# Designing a minibinder against a Pseudomonas Knr4/Smi1-like domain-containing protein

Target sequence: MELKIVGQISAPPIEATTSLERYCRVKLPQDFIEFLQYGNGGIPEKNLFMHEGTDRLIERFLPVMLDPNSEDIGEYDISVVMTALDSRLGDDPDEIGCKLIPFAALFSGDFLCLDFRKNAECPEVVLWDHNQSDDFAPHTEPVAPSFADFKTLLFT

Starting binder: MSEEEEEERFSSSSSDKEEYRERMEFEFSILFDKALELIEELIEALESSEDSDDDDDEEKKEKLEKLLRKLTRPLFRMAYVFGDYIESLR

Predicted starting complex, target first:
Amino acid sequence: MELKIVGQISAPPIEATTSLERYCRVKLPQDFIEFLQYGNGGIPEKNLFMHEGTDRLIERFLPVMLDPNSEDIGEYDISVVMTALDSRLGDDPDEIGCKLIPFAALFSGDFLCLDFRKNAECPEVVLWDHNQSDDFAPHTEPVAPSFADFKTLLFT
Amino acid sequence: MSEEEEEERFSSSSSDKEEYRERMEFEFSILFDKALELIEELIEALESSEDSDDDDDEEKKEKLEKLLRKLTRPLFRMAYVFGDYIESLR
Repeated sequence: MELKIVGQISAPPIEATTSLERYCRVKLPQDFIEFLQYGNGGIPEKNLFMHEGTDRLIERFLPVMLDPNSEDIGEYDISVVMTALDSRLGDDPDEIGCKLIPFAALFSGDFLCLDFRKNAECPEVVLWDHNQSDDFAPHTEPVAPSFADFKTLLFT
Repeated sequence: MSEEEEEERFSSSSSDKEEYRERMEFEFSILFDKALELIEELIEALESSEDSDDDDDEEKKEKLEKLLRKLTRPLFRMAYVFGDYIESLR
């Protein structure tokens, strides 16, 4: 099911998504790759989801692109965000890759992430909490068992 | 894997490799900036310790060790991006 998206940029070339997978040492799920084809860096029309009794508001899905410096939303690029959050996304200082990959910014400063920690082949969607996360101590809360399931939670 | 699929993958156009290198150049630049930020924090921590008559050596060590561990992440990632970049030139 495709989301209604506004403000998206062009789909990332495969080189951009391949580079992200190498950087993180993961394989992105097909449902997320398909979303990037039509919703890259966009804002969903249905931008609310309920989590633990509170409505949470999506600011924007994070784009994947070749040259973030050439785009107005380049600061939202997944790799830019991951580099800014850095050690707050992983609990193992010796791990080279990254198993929490942010894909949507919330207005609160929190992020939705694909979580590869339990199942690298079927990442779930979690909420990464910026207030409770610390260096090498990410705080996450479950949201949905997959990206496809997460899309069904969105409302207006 | 068929011979045709292997040839297509191997013969990915040179423009595809240039786009991959372009992305890796960007990734290297943001990692470099992050590493510089952490180096500045490390230098500030070292200078602050020199200026204080601080008897708490264990707390100082823990802070410095944490900064060093944070710094290794962008440095390791830069090394891997650089290695991939070099491999892409073949």

Every structure and binding outcome here comes from prediction, not measurement.

## Helix 2 and the loop around target I96

Q: Would swapping the starting design for the F76R mutant improve predicted binding?

A: Yes, greatly. Binder F76 has no steady contact with the target, whereas arginine forms a salt bridge with target D94 and rests against I96. Binder K34, R73 and R77 also gain hydrogen bonds to the target backbone. A long, positive side chain appears to suit this acidic loop, and the mutant becomes the incumbent, the design to build on.

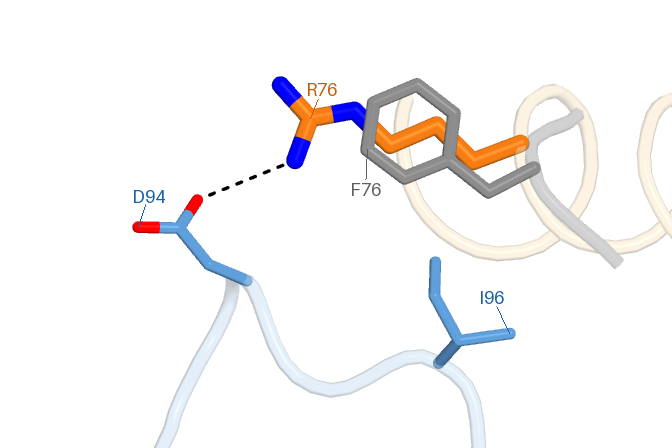
F76R beside target D94 and I96, with the old side chain gray, the new one orange and target residues blue. Throughout, dashed lines are the polar contacts of just the one model drawn; the text follows the consensus of the predictions, so the two can differ.

Q: Weaker or stronger: the incumbent with Y80F?

A: Weaker, by prediction. The ring keeps target I96 and adds R25, but binder R77 loses its hydrogen bond to the backbone of target Y23. The tyrosine hydroxyl has no bond of its own to the target, so its value may be indirect.

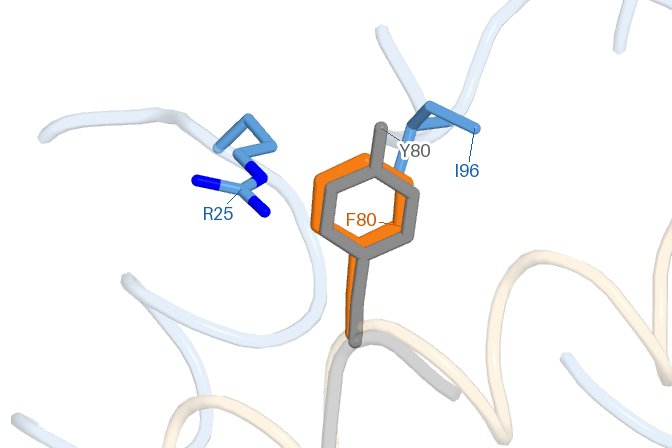
Y80F with target R25 and I96.

## Helix 1 and its partners across the interface

Q: Does Y20A raise predicted binding?

A: It doesn't; binding is flat. Binder Y20 covers target E15, T18, S19 and R22 and hydrogen-bonds to R22, while alanine touches only E15. Those extra contacts apparently add little overall.

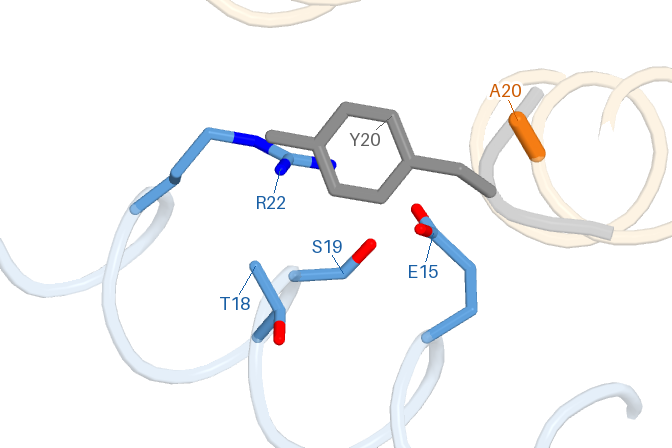
Y20A with target E15, T18, S19 and R22.

Q: Would adopting F26I improve our binder?

A: No, it is a large predicted setback. Binder F26 lies against target P68 and V80; isoleucine meets D67 instead, and binder I30 loses target S79 and V80. The shorter, branched side chain probably fits this nonpolar patch poorly.

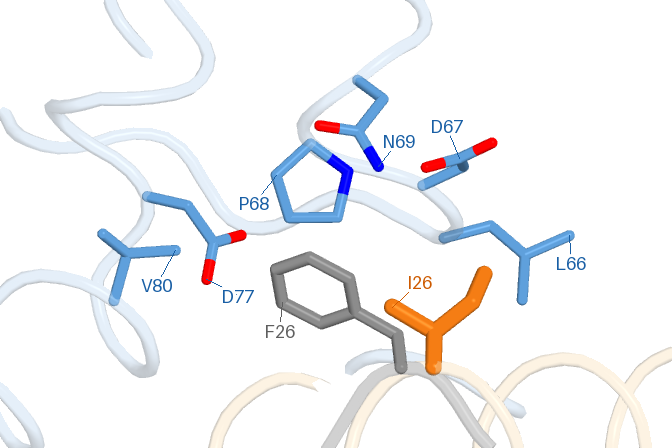
F26I near target D67, P68 and V80.

Q: Weaker or stronger: the mutant R23S/R76A/Y80K?

A: Much weaker in the model. Binder R23 pairs with target D77 and hydrogen-bonds to S79 and the M65 backbone; serine merely grazes S19 and L66. Binder A76 keeps target I96 but forfeits the D94 salt bridge, and binder K80 finds no steady partner. Both helices lose contacts, so no single replacement can be blamed.

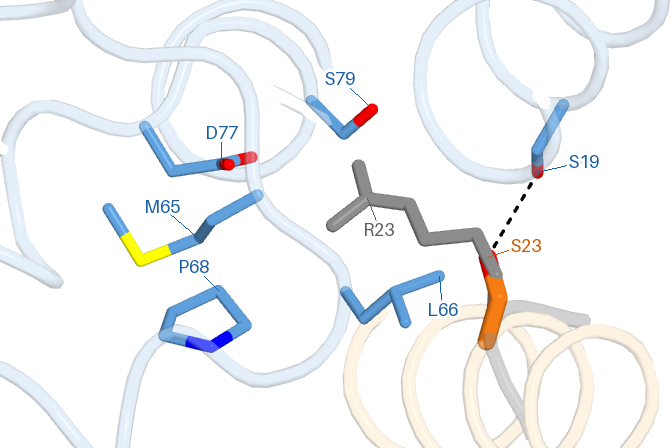
R23S with target S19, M65, L66, D77 and S79.

Q: Does R23A/L31F/R69W raise binding?

A: It doesn't; predicted binding falls sharply. Alanine cannot make binder R23's salt bridge to target D77, and larger rings replace binder L31, beside target Y23, and R69, near target F136. The complex cannot be modelled reliably, so the cause stays open.

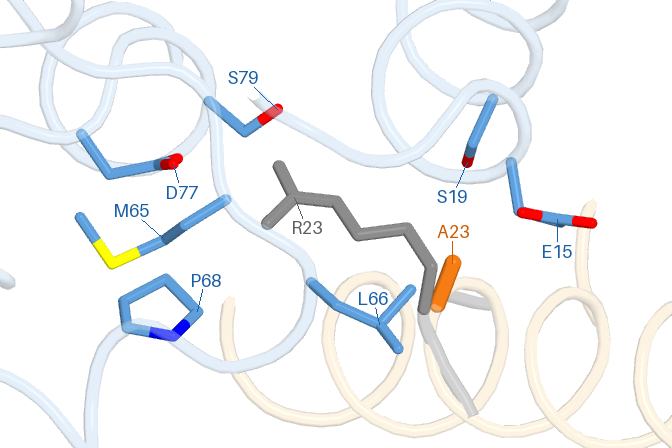
R23A near target M65, D77 and S79.

Q: Would trading the incumbent for F26K/E27D/Y80E help?

A: No, a setback is predicted. Binder K26 pairs with target D67 but leaves V80, and binder E80 pairs with target R25. The shorter D27 keeps target Y23 but loses E27's salt bridge to target R22. New charge pairs do not guarantee a better interface.

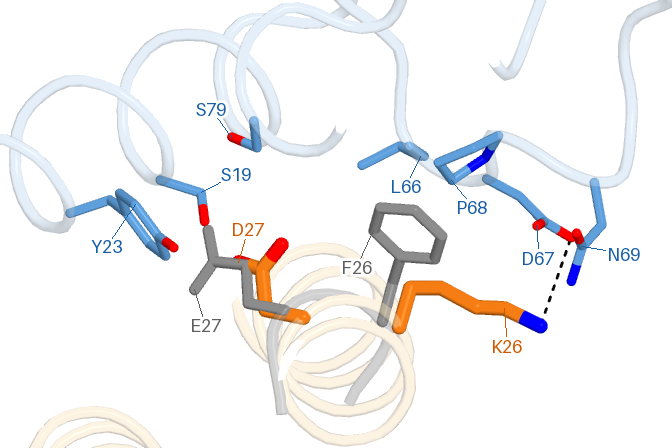
F26K and E27D near target Y23, D67 and P68.

Q: Weaker or stronger: the binder with M24D?

A: Far weaker, as computed. Binder M24 leans on target R22, while aspartate only brushes S19, and binder Y20 slips off target T18 and S19. No salt bridge to the arginine appears, suggesting that methionine's length and nonpolar surface matter more than an opposite charge.

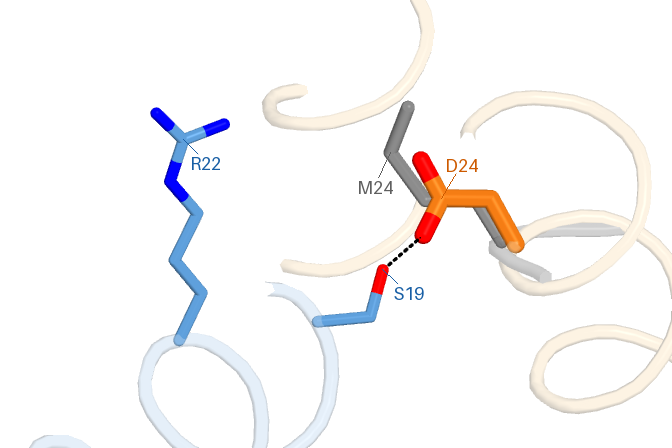
M24D with target S19 and R22.

Q: Does F26M raise predicted binding?

A: It doesn't; binding stays about level. Methionine keeps target P68, though it gives up V80. Unlike isoleucine, it also leaves binder I30's contacts intact, which may explain why it is tolerated.

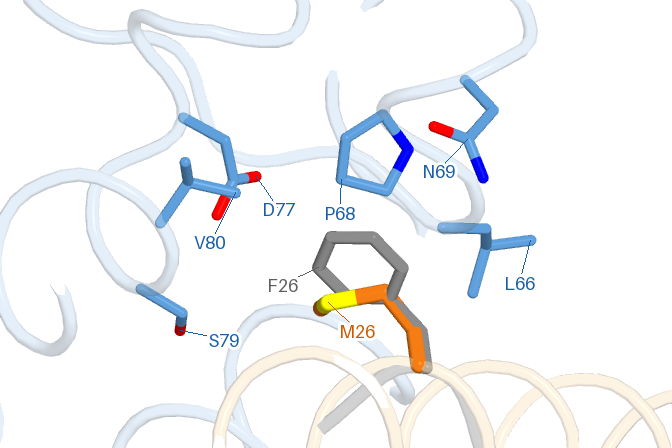
F26M near target P68 and V80.

Q: Would M24V/F26Y/R77E improve on the incumbent?

A: No, it is a severe predicted setback. No trustworthy bound arrangement emerges, so only the old contacts offer clues. Binder R77 hydrogen-bonds to the backbone of target Y23 and I96, a donor role glutamate cannot fill. Shortening binder M24 beside target R22, or adding a hydroxyl near target P68 and V80, could also contribute.

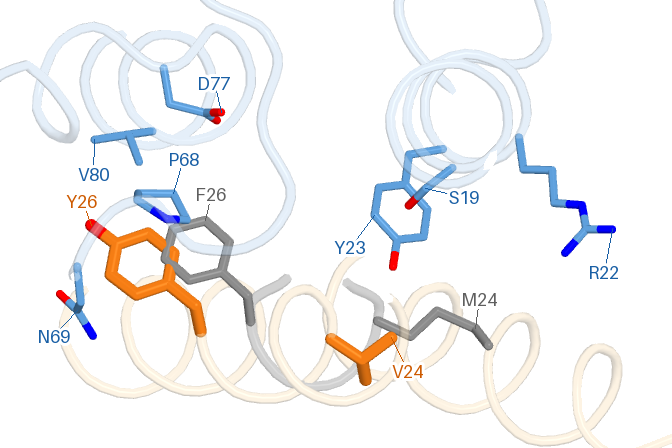
F26Y and M24V near target R22, P68 and V80.

## Around target F136, R22 and E15

Q: Weaker or stronger: the binder with R69N?

A: Neither, in the prediction. Binder R69 only skims target F136, and asparagine settles against that ring. Binder R76 also adds a hydrogen bond to the backbone of target D94, without clear benefit. The charge at 69 seems dispensable.

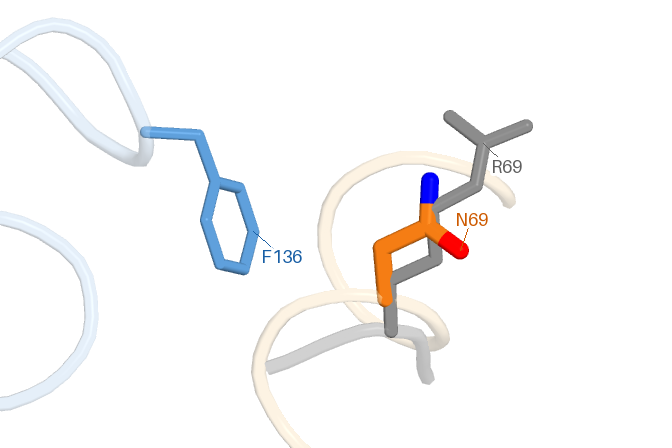
R69N with target F136.

Q: Does E27A raise binding?

A: It doesn't; it lowers predicted binding steeply. Alanine still touches target Y23, but the salt bridge to target R22 disappears, and binder D84 stops packing against that arginine. Since D27 also lacks the bridge, this position probably needs both glutamate's charge and its reach.

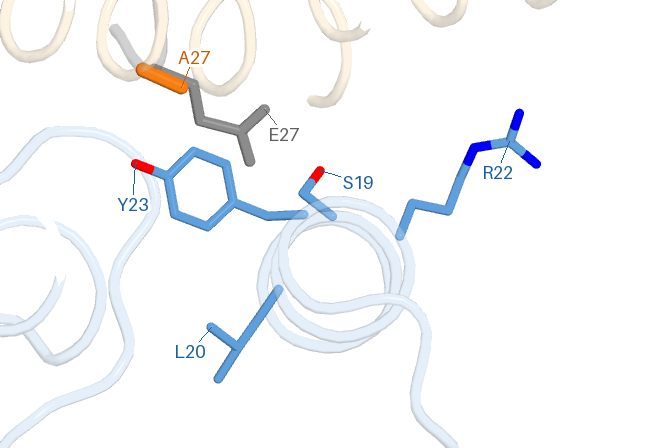
E27A with target S19, L20, R22 and Y23.

Q: Would switching to E19R/L31V/R69Y improve our hit?

A: No, the model shows a setback. Binder R19 turns a like-charge encounter with target E15 into a salt bridge, binder V31 retains target Y23, and binder Y69 lies against target P93 and F136. These favorable-looking contacts do not explain the decline.

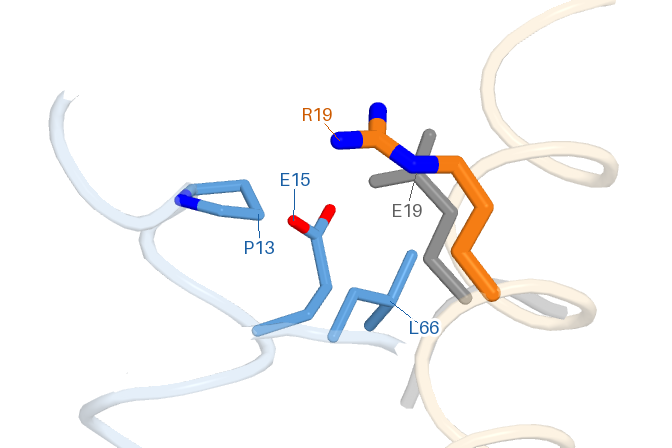
E19R with target P13, E15 and L66.

Q: Weaker or stronger: the D84E mutant?

A: Weaker, as modelled. Glutamate preserves the salt bridge to target R22 but loses aspartate's packing against it, and binder Y20 loses packing on target T18 and R22. The extra methylene may disturb the fit around this arginine.

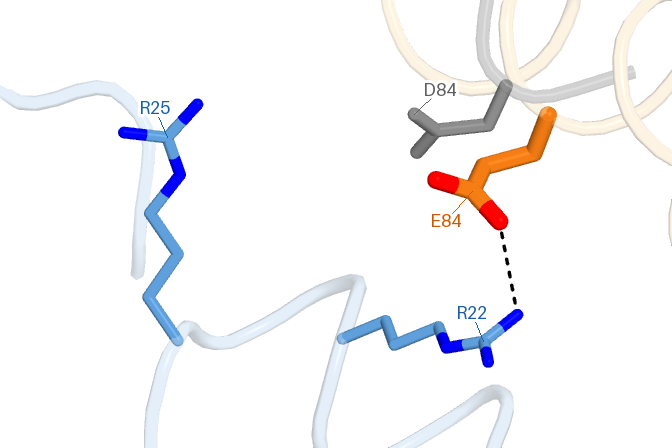
D84E with target R22 and R25.

Q: Does E19L/Y20L/R23K raise predicted binding?

A: It does. Binder L19 keeps target E15 and L66 while removing a negative charge beside E15, and binder L20 touches only E15. Binder K23 retains the salt bridge to target D77 and the bond to the M65 backbone, though not the bond to S79. Relief of repulsion is plausible, but no replacement is tested alone. All three join F76R in the new incumbent.

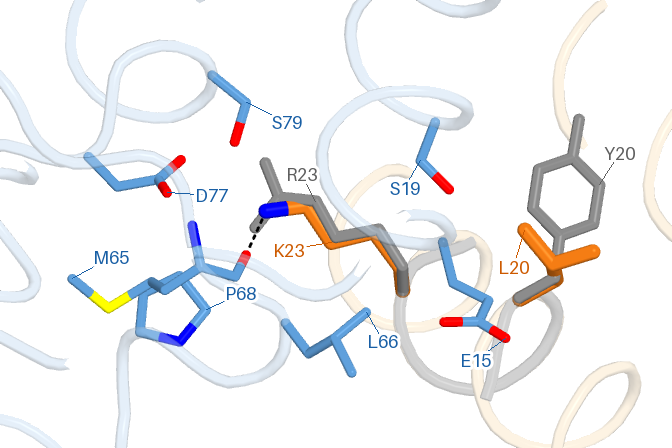
R23K and Y20L near target E15, M65, L66 and D77.

Q: Would adding L19A improve this incumbent?

A: No, it is predicted to be a lateral change. Alanine still meets target E15 and L66, so leucine's bulk seems unnecessary. The incumbent keeps L19.

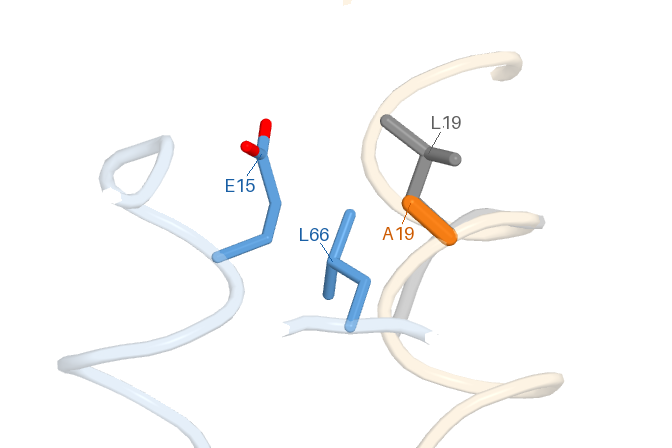
L19A with target E15 and L66.

## Along the two binder helices

Q: Weaker or stronger: the binder with Y80P?

A: Much weaker, by prediction. Binder Y80 rests on target I96, whereas proline scarcely reaches I96 or R25, and binder D84 loses its packing against target R22. Proline lacks a backbone amide hydrogen and may also distort helix 2.

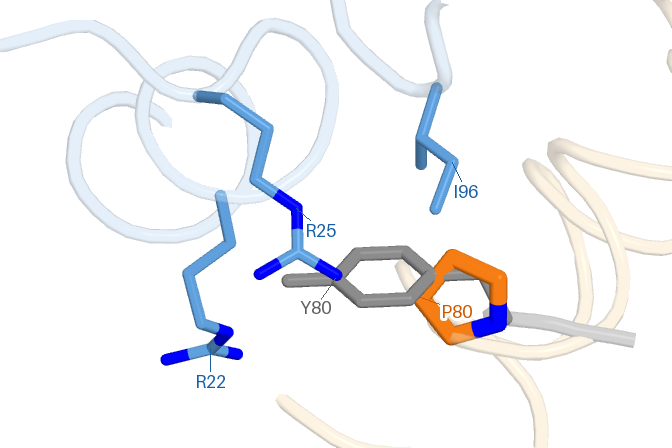
Y80P with target R22, R25 and I96.

Q: Does S13E raise predicted binding?

A: It doesn't; it lowers it. Neither side chain makes steady contact with the target, yet binder K23 loses its salt bridge to target D77, and binder R73 its bond to the backbone of target G97. The effect looks indirect, and its route is unclear.

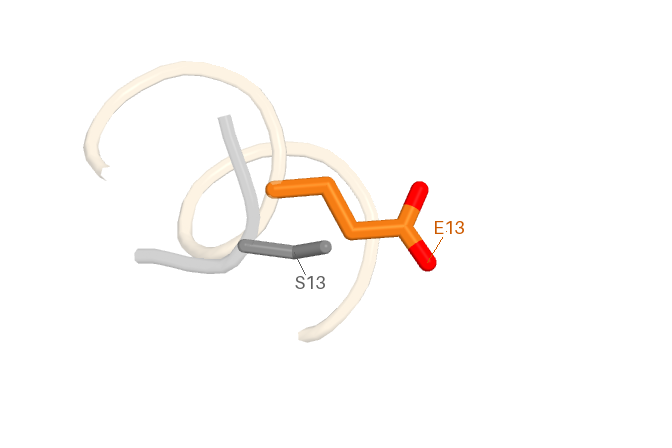
S13E on the binder, with no target residue near enough to draw.

## The whole interface

The best design carries E19L/Y20L/R23K/F76R. Its interface is confidently modelled, and it is predicted to bind far better than the start.

Final binder: MSEEEEEERFSSSSSDKELLREKMEFEFSILFDKALELIEELIEALESSEDSDDDDDEEKKEKLEKLLRKLTRPLRRMAYVFGDYIESLR

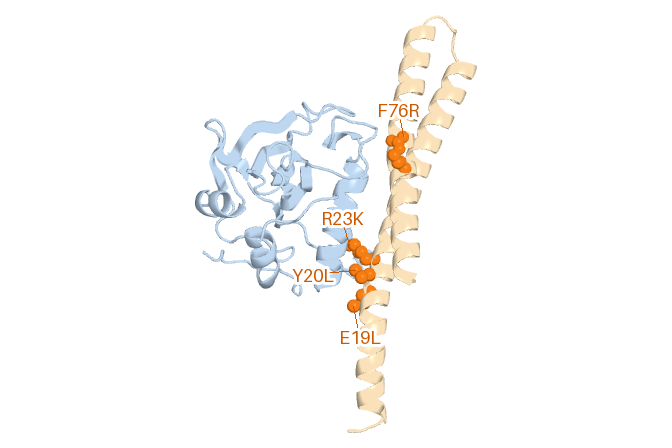
The final complex, with the target pale blue, the binder pale orange and side chains that differ from the start as orange spheres.

On helix 2, the predictions favor long, positive side chains facing the target's acidic loops. The clearest case is binder R76 against target D94. Binder K66, K70 and R73 pair with target D134, D135 and D86, and binder R77 bonds to the target backbone, though none of these is tested alone. Further along the binder, tyrosine is preferred at 80, against target I96, and aspartate at 84, against target R22.

On helix 1, they favor binder M24 and E27 around target R22, a positive residue at 23 for target D77, and phenylalanine or methionine at 26 against target P68. Uncharged residues suit binder positions 19 and 20, where bulk seems to matter little.

The predictions argue against isoleucine at 26, acids at 13 or 24, shortening E27, lengthening D84, and phenylalanine or proline at 80. They also caution against giving up established contacts for the sake of new salt bridges.